Biochemist: The target is an NAD-dependent epimerase/dehydratase family protein from Alteromonadales.

Target sequence: MLNNTGLIGSTGFVGSNICCGLENGSKLFNSKNIQEITDQKFDVLYITAIQAKKWWANQNAEEDKALIDGLFEHLETVKANKVVFISTVDVYQPPLNADEDTPSNKDIHAYGANRLYAEEKVKSLFVDVHIIRLQGLVANNLTKNIVFDLKNKNILETINPESALQWYPLSRLNRDIEKVIEHNIPLINLSVEPVKTQDIINIAPLTADEKAIVSTNPMNPAFYDVKSKYAELFDGKNGYIVSAEESLAEIQKYFKS

Starting minibinder: GKVEIFTKNNRVITPDNFSPEERKGFEELVAEHSKGVDLSSPEAVEALALKVLAIMREGDYSF

A model of the two together, with the target as the first chain:
């Protein structure tokens, strides 16, 4: 029974995809009204406001950490029976052969280190916390990444077809979070079977001229393979909650939208 | 100020809508990644700019 639900980051990329599944009467917060959260009590509080801007965080580590501290200062007097906290698989370095039992390494780039720090902050303030580590994302309101770039014809030269990357469709997020809460899971990677980037290129809406440009000056290839020990609970297989087939189908839907 | 780098096929590769923060970030990343790059080579300069744009525009391979 959901009674009093709060969502921090309601206007952000992930937060807006959670917001559409919440009951009317949920309390929505963003940077403009976050001060109103003081002294409030929630049955479930979603925290999605930690920015996913890696290049900036890695160049501005102290400022990034100060933004995280500023968010949590608003939460010092907040009570919540359950907290859902959105985090990242970039806490794993390398992001290979890792699952929820893989120890965190704090000697990593600032983006990952500061998100580990944020995970510890939320656990210090609230008792019953569900940490959700997300992978690469696909949704209709996408504004960045190589899936966005393929649709919007952005720096196509730089896309490396040999990369094998994990693409989570945000359309699943509310359903997967419900299962996380139901089974009282404190930390999960919402894992996706890796997809070779050439397979995404093959289904992208490219003209002949655009196809001639793709991958002509590629970045070094990247490989992600983060798994979940909970995959079978989510009707998944081989450590993946979402299959490559489902991931590609959702990417194709995005390309057609 | 707009920063434009043209490819061999006259394609503009630097967005003209950078915020002041993004322009500063681009300049800093160019400086960081220019070490060992032959700045007299137009191809090397183009590759550097594309690399930095990819770092900044890459939604990253994760969230």
């Amino acid at each position: 029974m959901l009674n009093n639900t709060g969502l921090i980051g309601s206007t952000g990329f992930v937060g807006s995809n959670i917001c559409c599944g919440l009951e009317n009467g949920s309390k929505l917060f963003n940077s403009k009204n976050i001060q109103e959260i003081t002294d409030q009590k929630f049955d479930v509080l979603y925290i999605t406001a930690i920015q996913a801007k890696k290049w900036w965080a890695n160049q501005n580590a102290e400022e990034d950490k100060a933004l995280i501290d500023g968010l949590f200062e608003h939460l010092e007097t907040v009570k919540a029976n359950k907290v859902v906290f959105i985090s990242t698989v970039d806490v794993y370095q390398p992001p290979l052969n890792a699952d929820e039992d893989t120890p965190s390494n704090k000697d990593i780039h600032a983006y990952g280190a500061n998100r580990l720090y944020a995970e510890e902050k939320v656990k210090s303030l609230f008792v019953d916390v569900h940490i959700i580590r997300l992978q690469g994302l696909v949704a209709n309101n996408l504004t960045k990444n190589i899936v966005f770039d393929l649709k919007n014809k952005n720096i196509l030269e730089t896309i490396n077809p040999e990369s094998a990357l994990q693409w989570y469709p945000l359309s699943r997020l509310n359903r997967d979070i419900e299962k996380v809460i139901e089974h009282n899971i404190p930390l999960i990677n919402l894992s996706v079977e890796p997809v070779k980037t050439q397979d995404i290129i093959n289904i992208a809406p490219l003209t002949a001229d655009e196809k001639a440009i793709v991958s002509t000056n590629p970045m070094n290839p990247a490989f992600y393979d983060v798994k979940s020990k909970y995959a079978e609970l989510f009707d998944g297989k081989n450590g993946y909650i979402v299959s490559a087939e489902e991931s590609l189908a959702e990417i194709q839907k995005y390309f057609k939208s | 100020g707009k920063v434009e780098i043209f490819t061999k096929n006259n394609r503009v590769i630097t967005p003209d809508n950078f915020s002041p923060e993004e322009r500063k970030g681009f300049e800093e990343l160019v400086a960081e990644h220019s070490k060992g790059v032959d700045l007299s080579s137009p191809e090397a300069v183009e590759a550097l700019a594309l690399k930095v744009l990819a770092i900044m525009r890459e939604g990253d391979y994760s969230f």

Structural biologist: All the structures and binding outcomes we discuss are computed, not measured.

Biochemist: The first step is Leu29Ser, in the binder's first helix, where leucine rests against target Gln59. Does it reduce the predicted hold on the target?

Structural biologist: Yes, the predicted hold is reduced. Serine hydrogen-bonds to Gln59, but binder Glu21 loses contact with target Trp56. A small polar group may be a poor substitute for leucine's bulk. The starting design remains the parent.

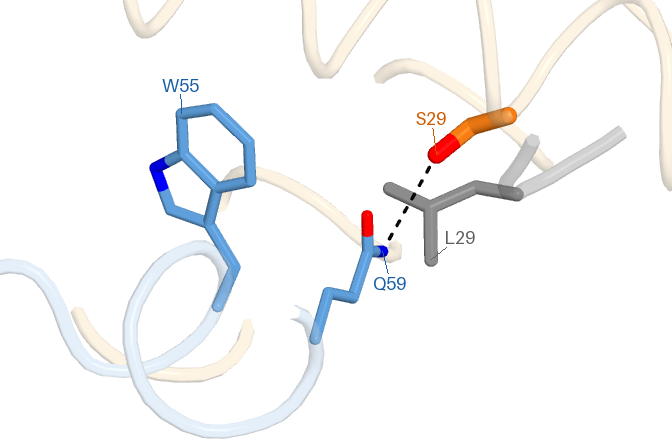
Leu29Ser beside target Trp55 and Gln59, with the old side chain gray, the new one orange and target residues blue. Each close-up shows one of several predicted models, with close polar atoms joined by dashes; the text goes by what most predictions agree on, which may be fewer bonds.

Biochemist: Binder Gly59, in the tail, has no steady target contact. Would Gly59Lys make a stronger or weaker binder?

Structural biologist: Neither; the prediction is comparable, so glycine stays. Lysine forms a salt bridge with target Asp149 and lies against Ile146, Ile155 and Met219. Those additions bring no clear gain, and the contacts don't explain why.

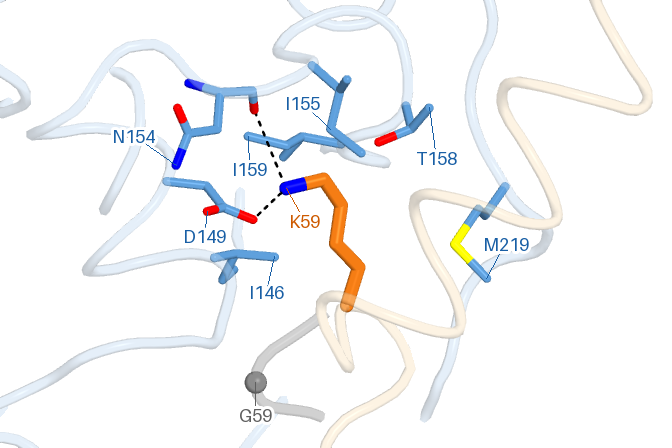
Gly59Lys among target Ile146, Asp149, Ile155 and Met219, with the old binder laid onto the new pose.

Biochemist: In the first helix, binder Glu21 forms a salt bridge with target Lys53 and both touches and hydrogen-bonds to Trp56. Does Glu21Asn sacrifice binding strength?

Structural biologist: Yes, predicted strength is sacrificed, and we keep glutamate. Asparagine only grazes Trp56. Being shorter and uncharged, it probably cannot replace glutamate's reach or its attraction to lysine.

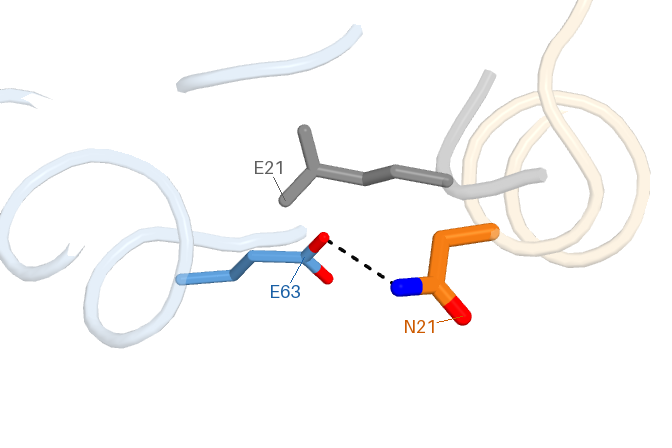
Glu21Asn with target Glu63, the old binder superimposed on the new pose.

Biochemist: Binder Leu29 touches target Gln59, Leu53 touches target Ile155, Ile55 grazes target Trp55 and Met219, and Tyr61 lies against target Leu165, Ala222 and Tyr224. Are Leu29His, Leu53Arg, Ile55Tyr and Tyr61Thr together neutral for binding?

Structural biologist: Yes, neutral in the prediction, so none is kept. In a shifted pose, His29 hydrogen-bonds to target Gln59, Arg53 still meets Ile155, and Tyr55 leans on Trp55. Thr61 has no steady partner. Gains and losses may cancel.

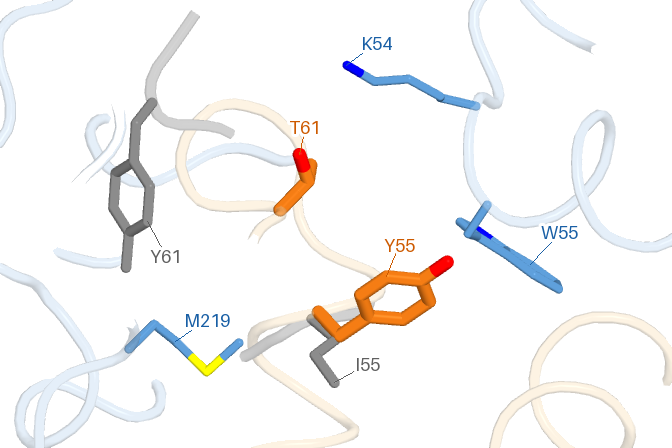
Tyr61Thr and Ile55Tyr with target Lys54, Trp55 and Met219, the old binder laid onto the new pose.

Biochemist: Does Tyr61Lys alone, removing the ring from target Leu165, Ala222 and Tyr224, loosen the hold?

Structural biologist: No, the modelled hold is about the same, and the parent stands. Lysine sits against target Lys54 despite their like charges, while binder Arg57 gains hydrogen bonds to the target backbone. The ring seems dispensable.

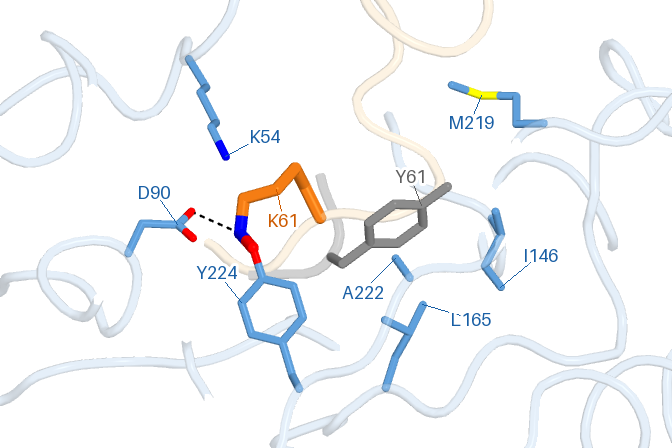
Tyr61Lys near target Lys54, Leu165, Ala222 and Tyr224.

Biochemist: If Tyr61Gly took that side chain off the same patch altogether, would you call the binder stronger or weaker?

Structural biologist: Stronger, by prediction, and this becomes the parent. Gly61 makes a backbone-to-backbone hydrogen bond with target Gly136, and binder Ser62 gains a hydrogen bond to target Tyr224. Glycine's flexibility may let the tail settle in a way that tyrosine, lysine and threonine don't.

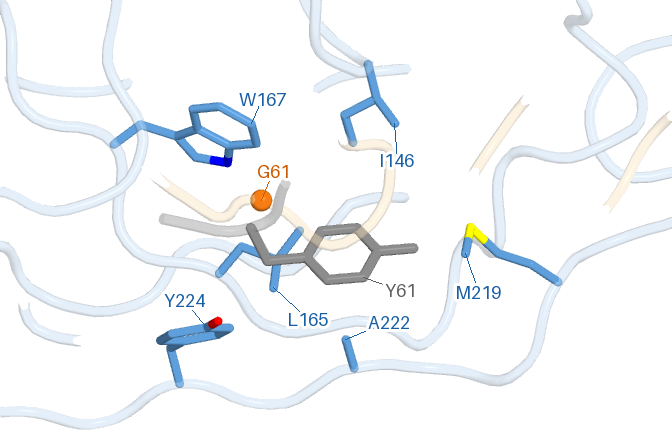
Tyr61Gly near target Leu165, Trp167, Ala222 and Tyr224.

Biochemist: Binder Leu29 now touches target Trp55 and Gln59, while binder Leu53 and Arg57 touch target Ile155. Arg57 also pairs with target Asp149, and Ser62 hydrogen-bonds to target Lys54, Asp90 and Tyr224. Does combining Leu29Asp, Leu53Ile, Arg57Tyr and Ser62Gly sacrifice strength?

Structural biologist: Yes, predicted strength falls sharply, and the set is dropped. The binder can't be placed reliably, so its new contacts are unknown. Removing a salt bridge, packing and hydrogen bonds at once may be too much, but no single mutation can be blamed.

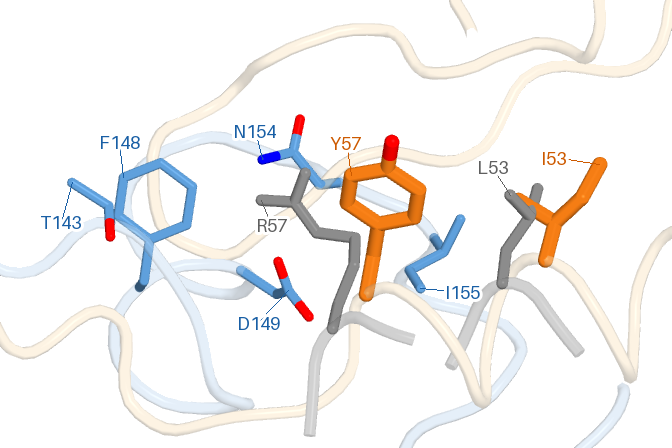
Arg57Tyr and Leu53Ile near target Phe148, Asp149 and Ile155, with the variant laid onto the parent's pose.

Biochemist: Binder Met56, in the second helix, rests on target Trp55. Is Met56Phe a neutral change?

Structural biologist: No, it's predicted to be detrimental, so methionine stays. Phenylalanine still meets Trp55, but binder Leu29 loses target Gln59 and binder Leu50 loses target Ile155. The rigid ring probably disturbs a fit that flexible methionine allows.

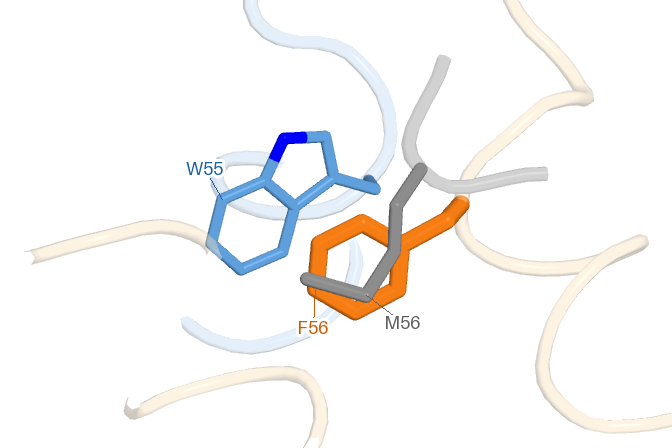
Met56Phe beside target Trp55.

Biochemist: Binder Glu58, in the tail, touches target Lys54 and Trp55 and hydrogen-bonds to the Lys54 backbone. Does Glu58Gln reduce the hold?

Structural biologist: No, the computed hold is essentially unaffected. Glutamine hydrogen-bonds to target Asp149 and Thr158 instead, while binder Gly61 loses its backbone bond. It looks like an even trade, and the parent stays.

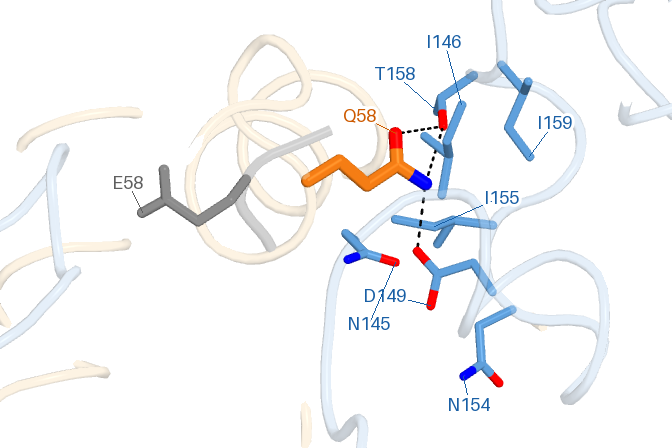
Glu58Gln among target Ile146, Asp149, Ile155 and Thr158.

Biochemist: The binder's terminal Phe63 nestles among target Val14, Ala52, Ile86, Leu134 and Leu137, its backbone hydrogen-bonded to Thr88 and Tyr111. Would Phe63Met be stronger or weaker?

Structural biologist: Neither; predicted binding is comparable, and we retain phenylalanine. Methionine only brushes target Thr88, Tyr111, Leu137 and their neighbours. The contacts don't explain why losing so much packing costs so little.

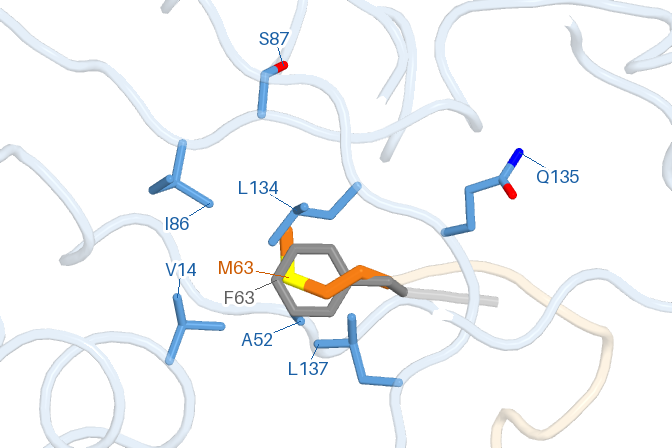
Phe63Met among target Val14, Ala52, Ile86, Leu134 and Leu137.

Biochemist: Binder Ile55, in the second helix, hardly reaches target Trp55 and Met219. Does Ile55Leu cost any strength?

Structural biologist: No, modelled strength is preserved. Leucine settles against Met219, but reshaping a peripheral hydrophobic side chain apparently matters little. The parent is unchanged.

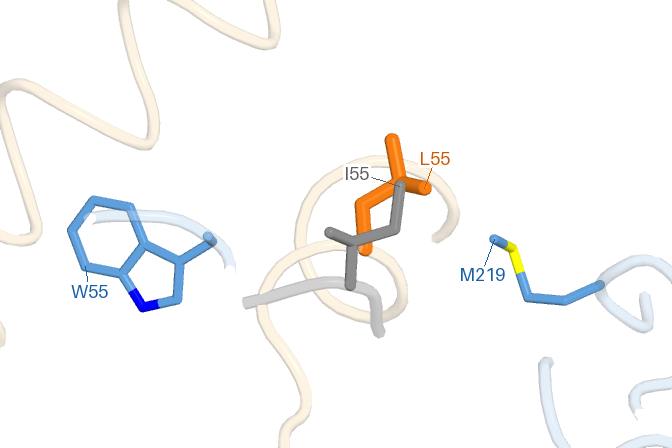
Ile55Leu near target Trp55 and Met219.

Biochemist: Binder Arg11 has no steady partner, Leu50 touches target Ile155 and Thr158, Ile55 skims target Trp55 and Met219, and Gly59 skims target Ile146. Is the combination Arg11Met, Leu50Phe, Ile55Thr and Gly59Asn neutral?

Structural biologist: Yes, it's predicted to be neutral and isn't carried forward. Phe50 lies against target Glu157, Thr158 and Asn217, and Asn59 hydrogen-bonds to Thr158, while Met11 and Thr55 add no contacts. Binder Ser62 loses hydrogen bonds, perhaps offsetting the gains.

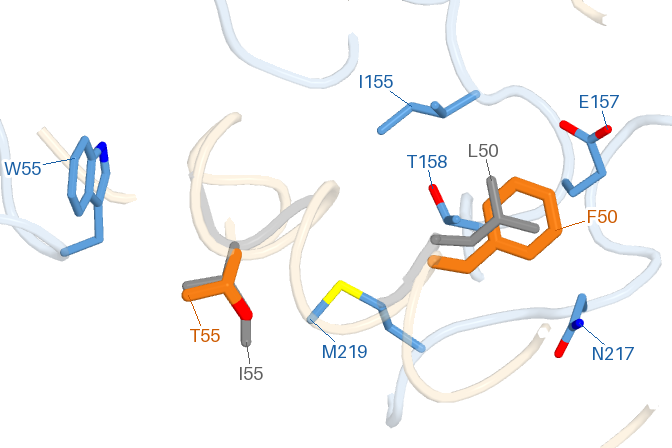
Leu50Phe and Ile55Thr with target Trp55, Glu157, Thr158, Asn217 and Met219.

Biochemist: Binder Arg57 ends the second helix, with a salt bridge to target Asp149, a backbone bond to Asn145 and packing against Ile155. Does Arg57Gln weaken the hold?

Structural biologist: No, the predicted hold becomes firmer, making this the parent. Glutamine keeps the Asn145 and Ile155 contacts, hydrogen-bonds to Asp149 and touches target Lys144. The pose shifts, and binder Gly61 loses its backbone bond. A neutral amide may suit a site flanked by both charges better than arginine does.

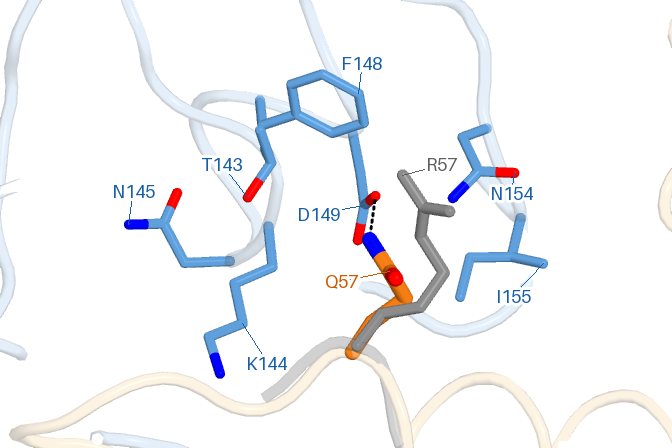
Arg57Gln among target Lys144, Asn145, Asp149 and Ile155.

Biochemist: Binder Glu28 grazes target Gln59, and Glu58 grazes target Lys54, Lys144 and Met219. Binder Asp60 hydrogen-bonds to target Tyr111, as binder Ser62's backbone does to target Lys54 and Tyr224. Would Glu28Leu, Glu58Arg, Asp60Lys and Ser62Ala together be stronger or weaker?

Structural biologist: Weaker in the prediction, so the parent stands. The pose shifts: Leu28 meets target Gln59, Arg58 pairs with target Asp149, Lys60 touches target Ala52, and Ala62 makes only glancing contact. Turning the tail positive near the target's lysines may hurt, though this step doesn't isolate that.

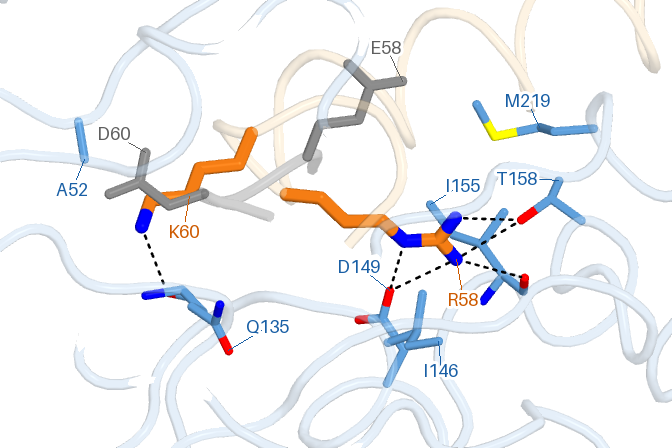
Glu58Arg and Asp60Lys with target Ala52, Ile146, Asp149 and Thr158.

Biochemist: Binder Val3, near the amino terminus, has no lasting target contact. Does Val3Leu sacrifice strength?

Structural biologist: No, expected strength is preserved, probably because leucine stays off the interface too. Binder Arg11 gains a salt bridge to target Glu157 without evident benefit, and valine stays.

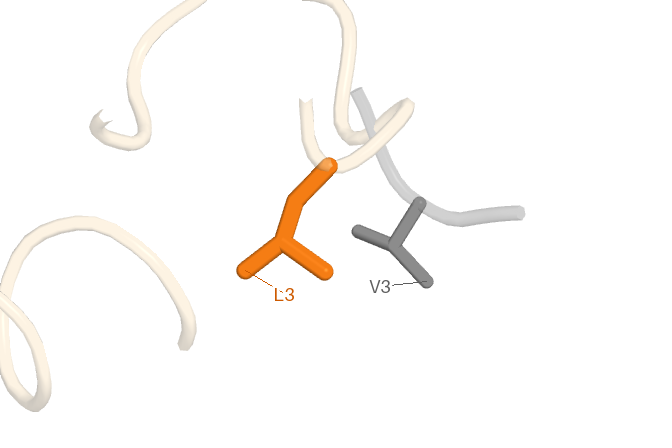
Val3Leu, with the old binder laid onto the new pose and no target residue close enough to draw.

Biochemist: Binder Glu21 engages target Lys53 and Trp56, Glu22 brushes target Trp55, Lys51 touches target Met219, and Asp60 bonds to target Tyr111. Are Glu21Leu, Glu22Arg, Lys51Gln and Asp60Leu jointly neutral?

Structural biologist: No, they're predicted to be severely detrimental and are discarded. No trustworthy pose emerges. Stripping acidic groups that face a lysine-rich surface is a plausible cause, consistent with Glu21Asn, but the four effects can't be separated.

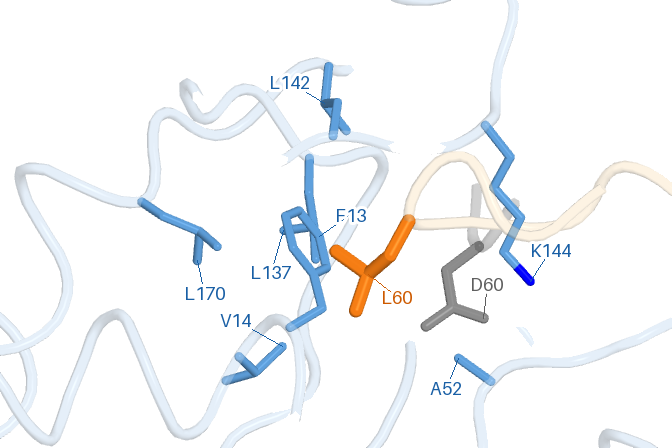
Asp60Leu near target Val14, Ala52, Leu137 and Lys144, with the variant laid onto the parent's pose.

Biochemist: Binder Phe6 and Asn10, in the strands, and Pro15, in a loop, lack steady target contacts, while Glu58 skims target Lys54, Lys144 and Met219. Do Phe6Pro, Asn10Gly, Pro15Asp and Glu58Asp reduce the hold?

Structural biologist: No, the modelled hold becomes firmer, and all four are kept. Asp58 forms a salt bridge with target Lys144, while the other three still lack steady partners. The pose shifts, with binder Asp60 pairing with target Lys54 and binder Asn9 reaching target Glu157 and Ile213. Better charge pairing may contribute, but credit belongs to the set.

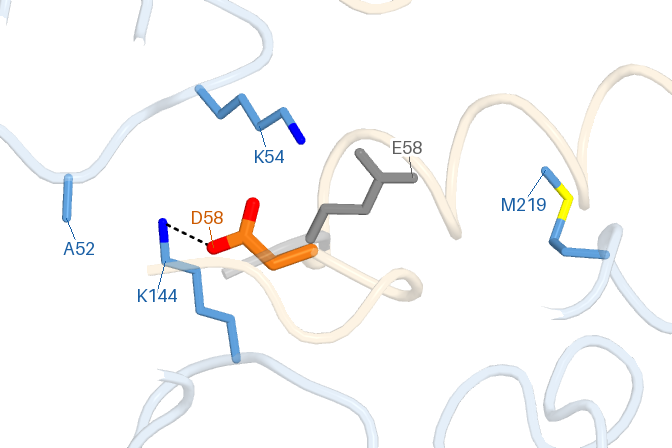
Glu58Asp near target Ala52, Lys54, Lys144 and Met219.

Biochemist: Which design is best overall?

Structural biologist: That one, carrying Phe6Pro, Asn10Gly, Pro15Asp, Arg57Gln, Glu58Asp and Tyr61Gly. It is predicted to bind far better than the starting design, with a confidently modelled interface.

Final sequence: GKVEIPTKNGRVITDDNFSPEERKGFEELVAEHSKGVDLSSPEAVEALALKVLAIMQDGDGSF

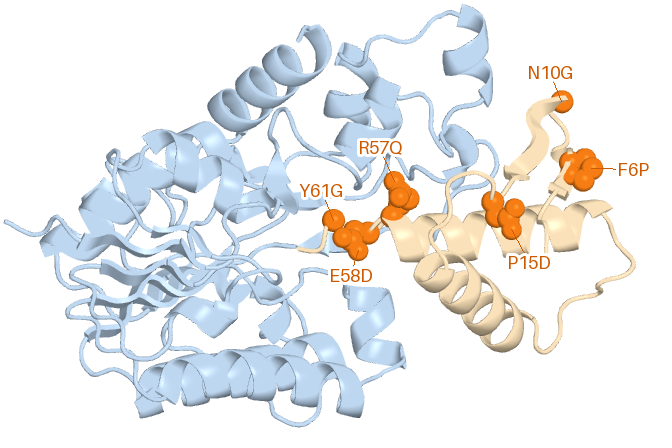
The whole final complex, target pale blue and binder pale orange, with side chains that differ from the start as orange spheres.

Biochemist: So what does this target want from a binder?

Structural biologist: The predictions favor acidic side chains facing its lysines: binder Glu21, Asp58 and Asp60 pair with target Lys53, Lys144 and Lys54, respectively. The evidence is clearest for Glu21. They also favor nonpolar packing from the helices, with binder Leu29 and a flexible Met56 against target Trp55, and binder Leu50, Leu53 and Ala54 along the target's Ile155, Thr158 and Met219 patch.

Toward the tail, they favor a neutral glutamine at binder position 57 and glycine at 61. Binder Phe63 occupies a hydrophobic pocket, although methionine does about as well. Avoid serine at 29, asparagine at 21, phenylalanine at 56, and combinations that replace several interface acids with positive or greasy residues. Extra contacts alone, as at position 59, need not improve predicted binding.